The target was a BrnT family toxin from Alphaproteobacteria.

Target sequence: MIFEWDANKAQINLEKHGVSFELATLIFEDIDRITVKDTRHDYGEERNIILGQVVGRVLVVVTTERDTTQTIRIISARKANKREGRRYDDR

Starting nanobody, numbered sequentially along the chain: QVKLQESGGGLVQPGESLTLSCAVSVRNSRILIMGWYRQAPGKQREMVASIPGRISVAYLDSVKGRFTVSRDNTKNTVKLQMNSLKPEDTAIYYCNAYVEDDDEPDQYWGQGTQVTVSS

This is the structural model for those sequences.
């Protein structure tokens, strides 16, 4: 599994949400993660919204898959809110 | 206490290869992510390669296909194989690790090793 991201967006995301994209990649080691396809955006590619645990905290990570080589692009990452945390706990 | 020790930097000609190595020493803590950053004079430090698990990697776009990161969890060692080196790869390369902490993971840095690719 190969990850990539825009370096400027990663810095903006860290400043805004306090979550590095490096740490966000650990969400894929959570076997109980919840993945939902986000079809509300018409930008020519599918986005996945991932709800999962990283180092004892529940995160929400938005990704897109760019090609068939299992490259995952990280778009954003943040801490889950209370409702999202309950959804993860009720999985 | 976390200690990072880099090795393998040097002066090479364009098209040559180098292997960087970093040993990470920790006590009573799990190393979550290991990787490499670089900083050229007058530029910001940038992620070059990161390995957050056993099978997952992240790369800077400009090094994809030329650089390969690998991790040995029994020795807590991360290596960066740098092939087809270019003058634009000239920088100080820093080993980096995210280590589990009571609250949030802390990020730790080595002292850096110079890589110079002659133009």
């Amino acid at each position: 599994m190969i990850f990539e991201w825009d370096a400027n967006k990663a810095q903006i995301n860290l400043e805004k949400h306090g979550v590095s994209f490096e740490l966000a990649t650990l969400i894929f080691e959570d076997i109980d993660r919840i993945t939902v396809k986000d079809t509300r955006h018409d930008y020519g590619e599918e986005r996945n919204i991932i709800l999962g645990q990283v180092v004892g905290r529940v995160l929400v990570v938005v990704t897109t898959e760019r090609d068939t080589t299992q490259t995952i692009r990280i778009i954003s990452a943040r801490k889950a809110n209370k409702r999202e945390g309950r959804r993860y706990d009720d999985r | 206490q976390v200690k990072l020790q880099e090795s393998g930097g040097g002066l090479v000609q364009p098209g040559e290869s180098l292997t960087l190595s970093c040993a990470v020493s920790v006590r009573n803590s799990r190393i979550l992510i290991m990787g490499w950053y670089r900083q050229a004079p007058g530029k910001q430090r940038e992620m070059v390669a990161s390995i957050p698990g056993r099978i997952s990697v992240a790369y800077l776009d400009s090094v994809k296909g030329r650089f390969t990161v690998s991790r040995d969890n029994t020795k807590n060692t991360v290596k960066l194989q740098m092939n087809s080196l270019k003058p634009e790869d000239t920088a100080i390369y820093y080993c980096n690790a995210y280590v589990e902490d009571d609250d949030e993971p802390d990020q730790y840095w080595g002292q850096g090793t110079q890589v110079t690719v002659s133009s």

All structures and outcomes described here were predicted by computation, and none was measured in an experiment.

## Mutant 1: L32N

The edit L32N put a polar amide in the binder's CDR1, where leucine had rested against target V55. The mutant ranked worse than the starting sequence, which remained the working design. No reliable binding pose emerged, but asparagine was probably a poorer partner for the nonpolar valine.

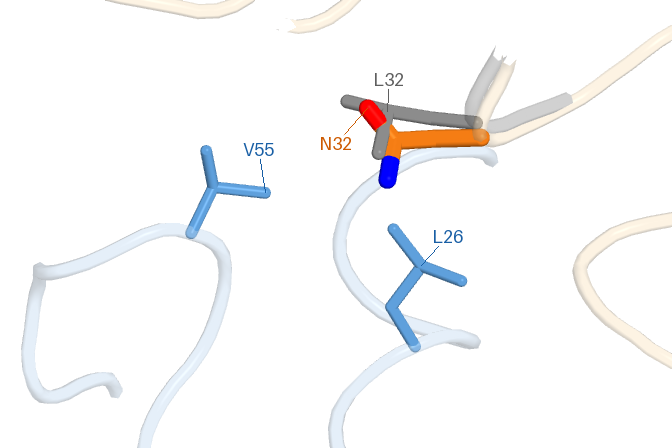
L32N near target L26 and V55, with the old side chain in gray, the new one in orange and target residues in blue. Throughout, dashed lines are the polar contacts of just the one model drawn; the text follows the consensus of the predictions, so the two can differ.

## Mutant 2: V57I and P105G

V57I enlarged a CDR2 residue that touched target I2 and made backbone hydrogen bonds to target M1 and F3. P105G removed a CDR3 ring lying against target L23 and V55. The pair was predicted to destabilize the complex and was dropped. The new contacts were uncertain. Losing proline's rigidity and nonpolar surface may have mattered, though the two effects could not be separated.

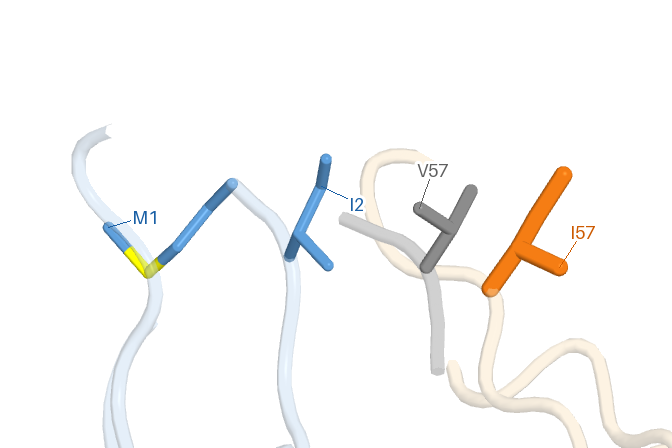
V57I beside target M1 and I2.

## Mutant 3: V57T

V57T kept the branched shape of the valine next to target I2 but exchanged a methyl group for a hydroxyl. This mutant came out behind in the prediction and was set aside. With no dependable pose, the cause stayed open; the hydroxyl may have disturbed the local backbone pairing.

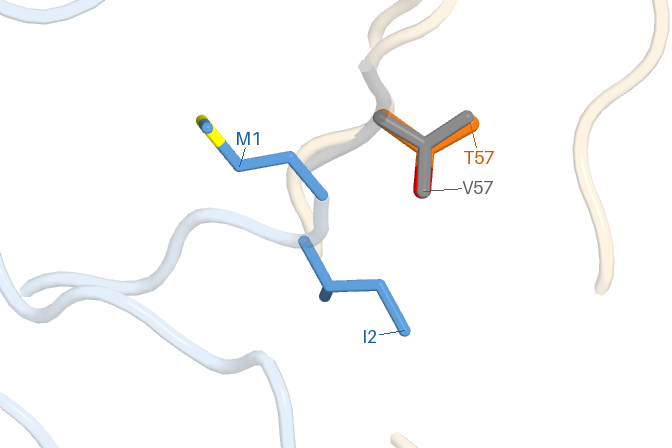
V57T with target M1 and I2.

## Mutant 4: I33V

In CDR1, I33V shortened a side chain that met E22, L23 and L26 on a target helix. The mutant ranked about level with the working design, so isoleucine stayed. Valine still reached target E22 and L26 but not L23, while binder P52 gained contact with target L26 and binder Y98 with target S20. These gains plausibly offset the loss.

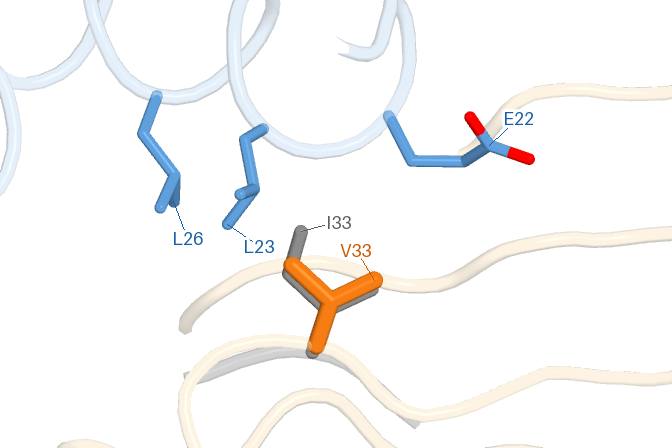
I33V against target E22, L23 and L26.

## Mutant 5: S50G and S56P

Two CDR2 serines changed together: S50G where the binder grazed target E22, and S56P where it leaned on target F3. The calculation disfavored the pair, and neither edit was kept. The binder could not be placed with confidence. Glycine loosens a backbone and proline constrains it, so either might have distorted the segment pairing with the target.

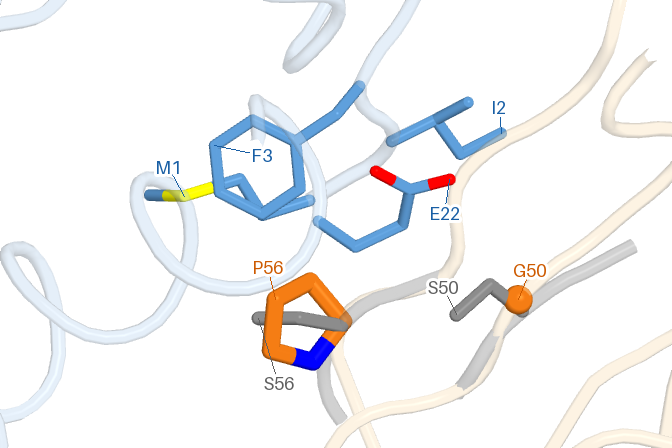
S56P and S50G with target M1, I2, F3 and E22.

## Mutant 6: P105D

P105D introduced a carboxylate where the CDR3 proline had covered target L23 and V55. It ranked far worse than the working design and was discarded. Its contacts could not be assigned, but a likely penalty was stripping water from a charged group beside nonpolar side chains that offered nothing in return.

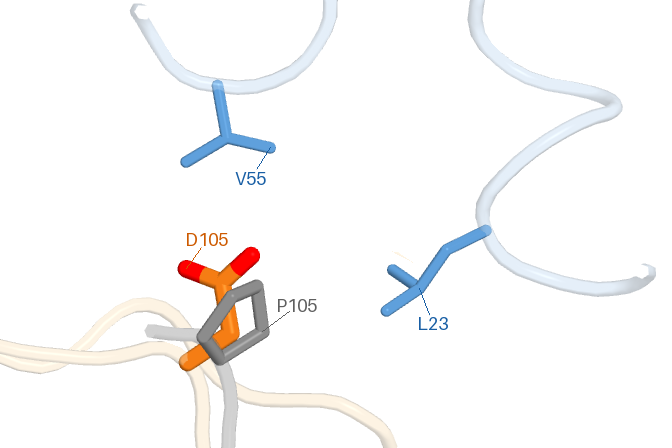
P105D, laid onto the earlier design's pose, near target L23 and V55.

## Mutant 7: G53R and R54Y

G53R and R54Y altered neighboring CDR2 residues that each only brushed target E29. Together they were predicted to destabilize the complex greatly, and both were dropped. No clear pose resulted, and the faint original contacts did not explain so large an effect. Perhaps the loop needed a backbone shape that glycine adopts most easily.

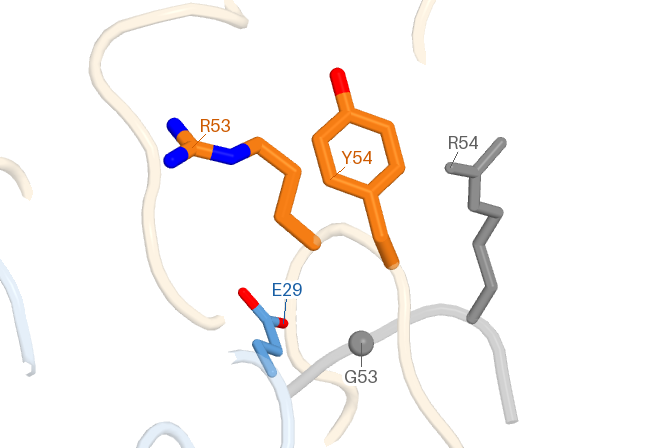
R54Y and G53R near target E29.

## Mutant 8: A58M

A58M lengthened a CDR2 side chain whose methyl group sat against the rings of target F3 and W5. The mutant ranked worse, and alanine was retained. Its binding geometry was unresolved. Methionine generally suits aromatic neighbors, so lack of room seemed a likelier cause than mismatched chemistry.

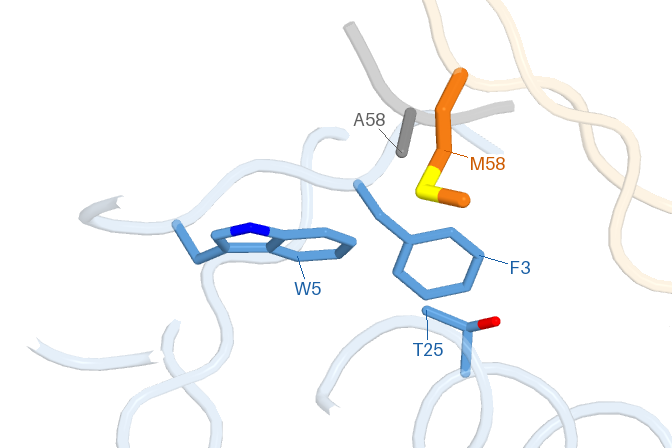
A58M among target F3, W5 and T25.

## Mutant 9: R54K

R54K preserved the positive charge of a CDR2 residue in marginal contact with target E29. The prediction was essentially unchanged, and the working design kept arginine. Lysine made no persistent contact with the target, suggesting that the arginine's light touch contributed little in this design.

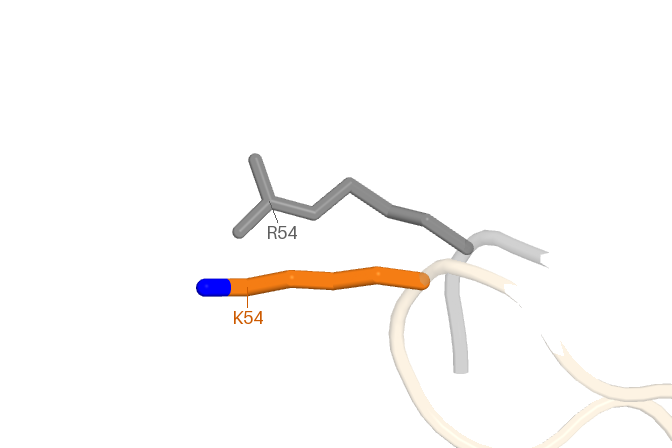
R54K, with no target residue close enough to be drawn.

## Mutant 10: I33A and Y98R

I33A cut back the CDR1 side chain touching target E22, L23 and L26, while Y98R replaced a CDR3 ring lying on target E22 and L23. The mutant came out far behind and was abandoned. It gave no trustworthy pose. Arginine might have complemented the glutamate, but the edits together probably removed too much nonpolar cover from the helix.

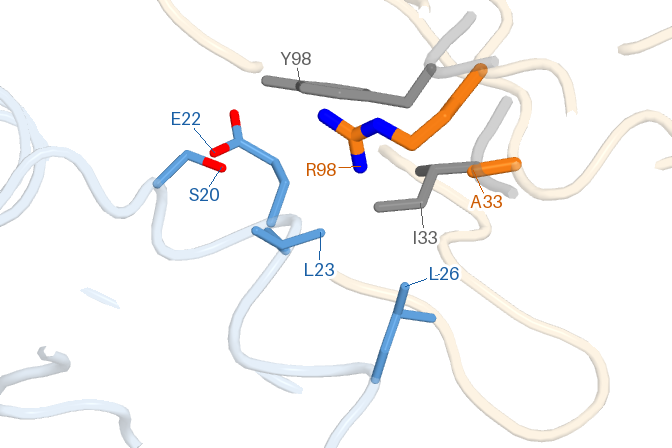
Y98R and I33A with target S20, E22, L23 and L26.

## Mutant 11: S56N

S56N exchanged the small CDR2 hydroxyl beside target F3 for a larger amide. The calculation strongly disfavored it, so serine stayed. No new contacts could be established. One possibility was that the amide lacked hydrogen-bond partners next to the aromatic ring; another was that asparagine shifted the local backbone.

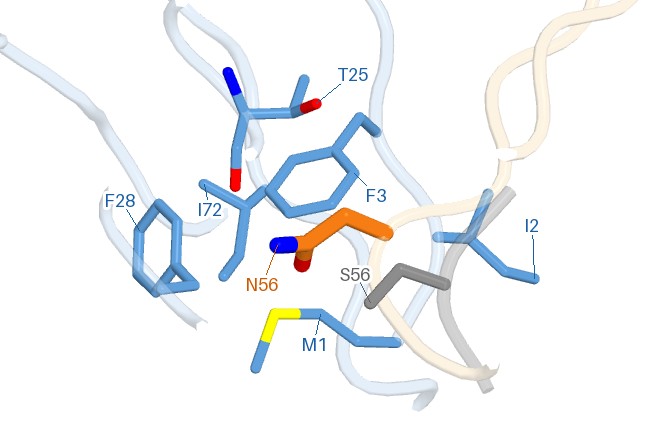
S56N, laid onto the earlier design's pose, with target M1, I2, F3, T25, F28 and I72.

## Mutant 12: L32Y and I33D

In CDR1, L32Y enlarged the residue touching target V55, and I33D placed an acid at the position facing target E22, L23 and L26. The pair ranked far worse and was not adopted. Although the pose was uncertain, aspartate would be expected to repel the glutamate and suit the leucines poorly. The tyrosine's share was unknown.

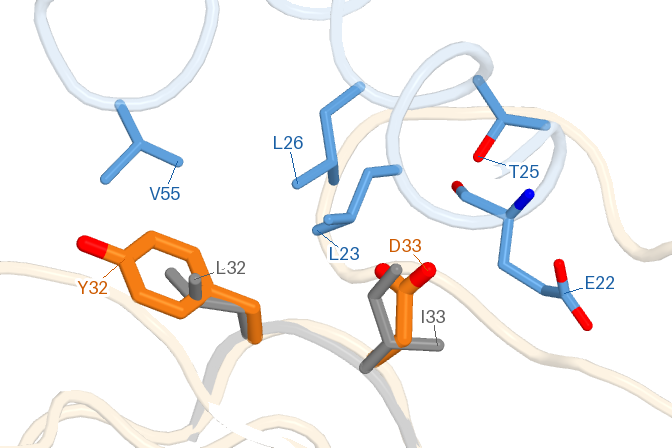
I33D and L32Y, laid onto the earlier design's pose, with target E22, L23, T25, L26 and V55.

## Mutant 13: E100L

E100L replaced a CDR3 glutamate that had no lasting contact with the target. The edit was predicted to stabilize the complex, and this mutant became the working design. Leucine made only glancing contact with target V55, which hardly explained the gain alone. Removing a negative charge near a nonpolar patch may also have helped.

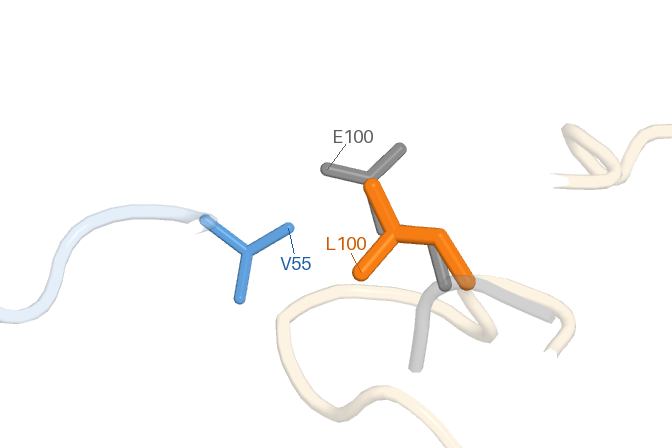
E100L near target V55.

## Mutant 14: P52R and V57K

P52R replaced a CDR2 proline that, in the working design, rested on target F3 and T25. V57K replaced the valine that touched target I2 and paired its backbone with target M1 and F3. The mutant came out ahead in the prediction, and both edits were carried forward.

Binder R52 lay along target F3, T25 and L26, forming a salt bridge to E22 and a hydrogen bond to T25. Binder K57 kept the backbone pairing but gave up target I2, which binder Y59 now touched. Binder L32 gained target L26, while binder S56 lost target F3. Arginine's long stem and charged tip offered a plausible match to this partly nonpolar, partly acidic surface, but neither edit was tried alone.

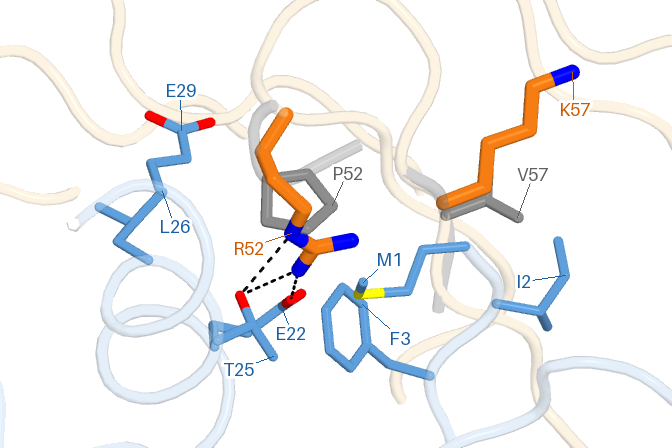
P52R and V57K with target M1, I2, F3, E22, T25, L26 and E29.

## Mutant 15: Y59W

Y59W enlarged the CDR2 ring next to target I2, at a residue whose backbone was hydrogen-bonded to that of target F3. The mutant ranked far worse than the working design and was dropped. No convincing pose was found. The bulkier indole may have prevented the two backbones from lining up.

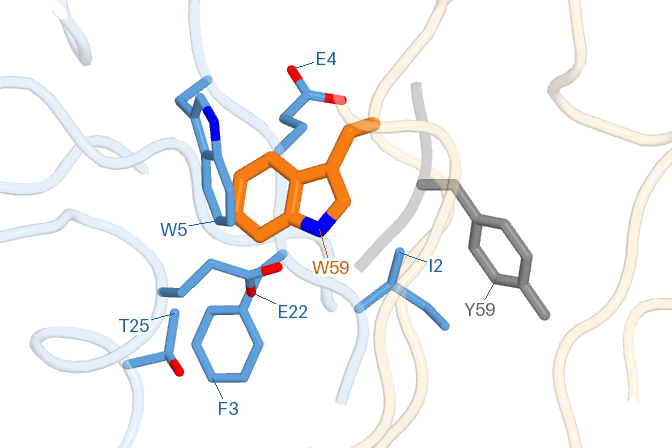
Y59W, laid onto the earlier design's pose, with target I2, F3, E4, W5, E22 and T25.

## Mutant 16: A58D and Y98A

A58D put a charge on the CDR2 residue nestled against target F3 and W5, and Y98A removed the CDR3 ring from target E22 and L23. The combination was predicted to destabilize the complex severely and was not kept. Its contacts were indeterminate. A buried carboxylate, an uncovered helix surface or both could have been responsible.

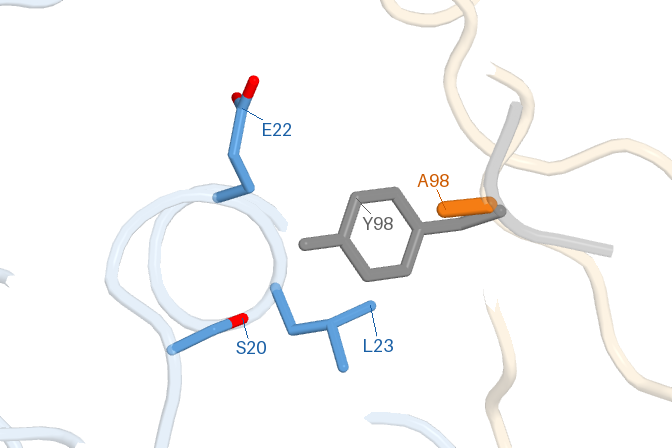
Y98A, laid onto the earlier design's pose, near target S20, E22 and L23.

## Mutant 17: I55G

I55G removed a CDR2 side chain that only skimmed target M1. The calculation favored this edit, and it joined the working design. Glycine itself had no steady partner, but binder R54 now settled against target E29 and binder S56 regained target F3. The benefit was probably indirect, with a more flexible backbone letting the neighbors fit.

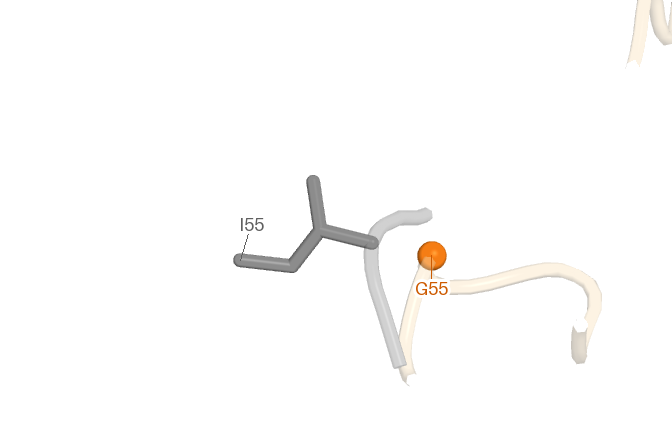
I55G, with no target residue near enough to be drawn.

## Mutant 18: S56V

S56V placed a branched, nonpolar side chain where the CDR2 serine now touched target M1 and F3. The mutant came out behind, leaving the working design as it was. Valine touched the same residues, but binder K57 lost its backbone hydrogen bond to target M1. Branching close to the main chain may have strained the pairing without adding anything in compensation.

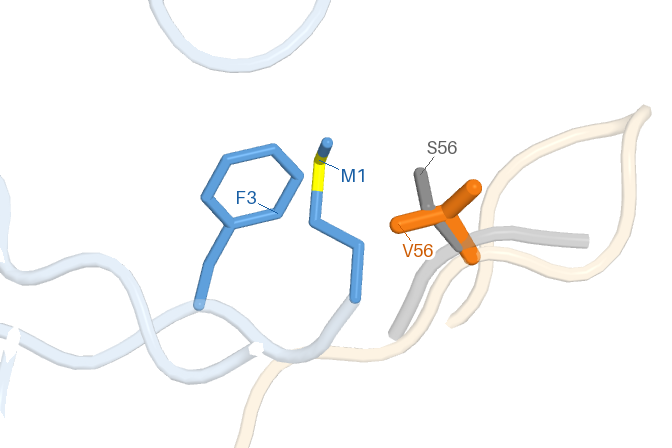
S56V beside target M1 and F3.

## Mutant 19: S56L and Y59L

S56L changed the same serine beside target M1 and F3, while Y59L replaced the tyrosine whose backbone paired with target F3. The mutant ranked about the same as the working design and was not adopted.

Both leucines preserved those contacts. In the binder's framework, Y37 gained packing against target E22, and Q44 against target A7. However, binder K57 lost its backbone bond to target M1, binder D61 its salt bridge to target R73, and binder K64 its packing on target E4. The gains and losses appeared to cancel.

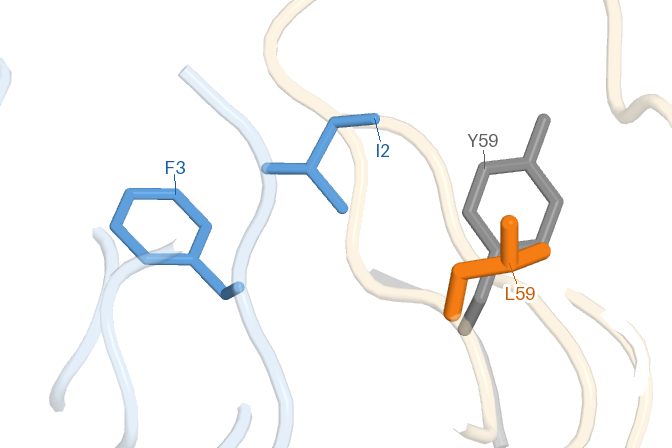
Y59L beside target I2 and F3.

## The final design and the target's preferences

The best design overall was mutant 17, which carried P52R, I55G, V57K and E100L. It ranked far better than the starting nanobody, and its interface was predicted with confidence.

Final sequence: QVKLQESGGGLVQPGESLTLSCAVSVRNSRILIMGWYRQAPGKQREMVASIRGRGSKAYLDSVKGRFTVSRDNTKNTVKLQMNSLKPEDTAIYYCNAYVLDDDEPDQYWGQGTQVTVSS

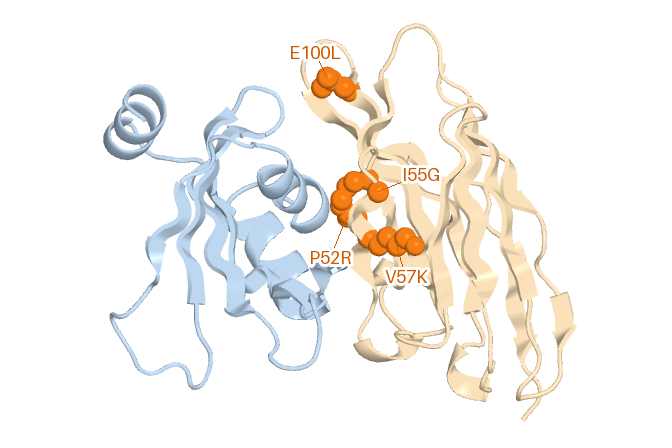
The final complex, with the target in pale blue, the binder in pale orange and side chains that differ from the start as orange spheres.

The predictions favored a binder whose CDR2 ran along the target's N-terminal strand, with the backbone of K57 bonded to target M1 and F3 and that of Y59 to F3. Small side chains suited this segment: alanine at 58 against target F3 and W5, serine at 56, and glycine at 55. Leucines at 56 and 59 were tolerated together.

At the target helix, the preferred binder covered L23, L26 and nearby V55 with its nonpolar or aromatic L32, I33, Y98, L100 and P105; valine also served at 33. It met target E22 with hydrogen bonds from Y37 and S50 and a salt bridge from R52, an arginine assessed only together with K57. Further salt bridges joined binder D61, K64 and E104 to target R73, E4 and R57, respectively.

The calculations argued against asparagine at binder position 32, aspartate at 105, asparagine or valine at 56, threonine at 57, methionine at 58 and tryptophan at 59. Replacing binder G53, or putting alanine or a charge at 33 or 98, was strongly disfavored too, although only in paired edits.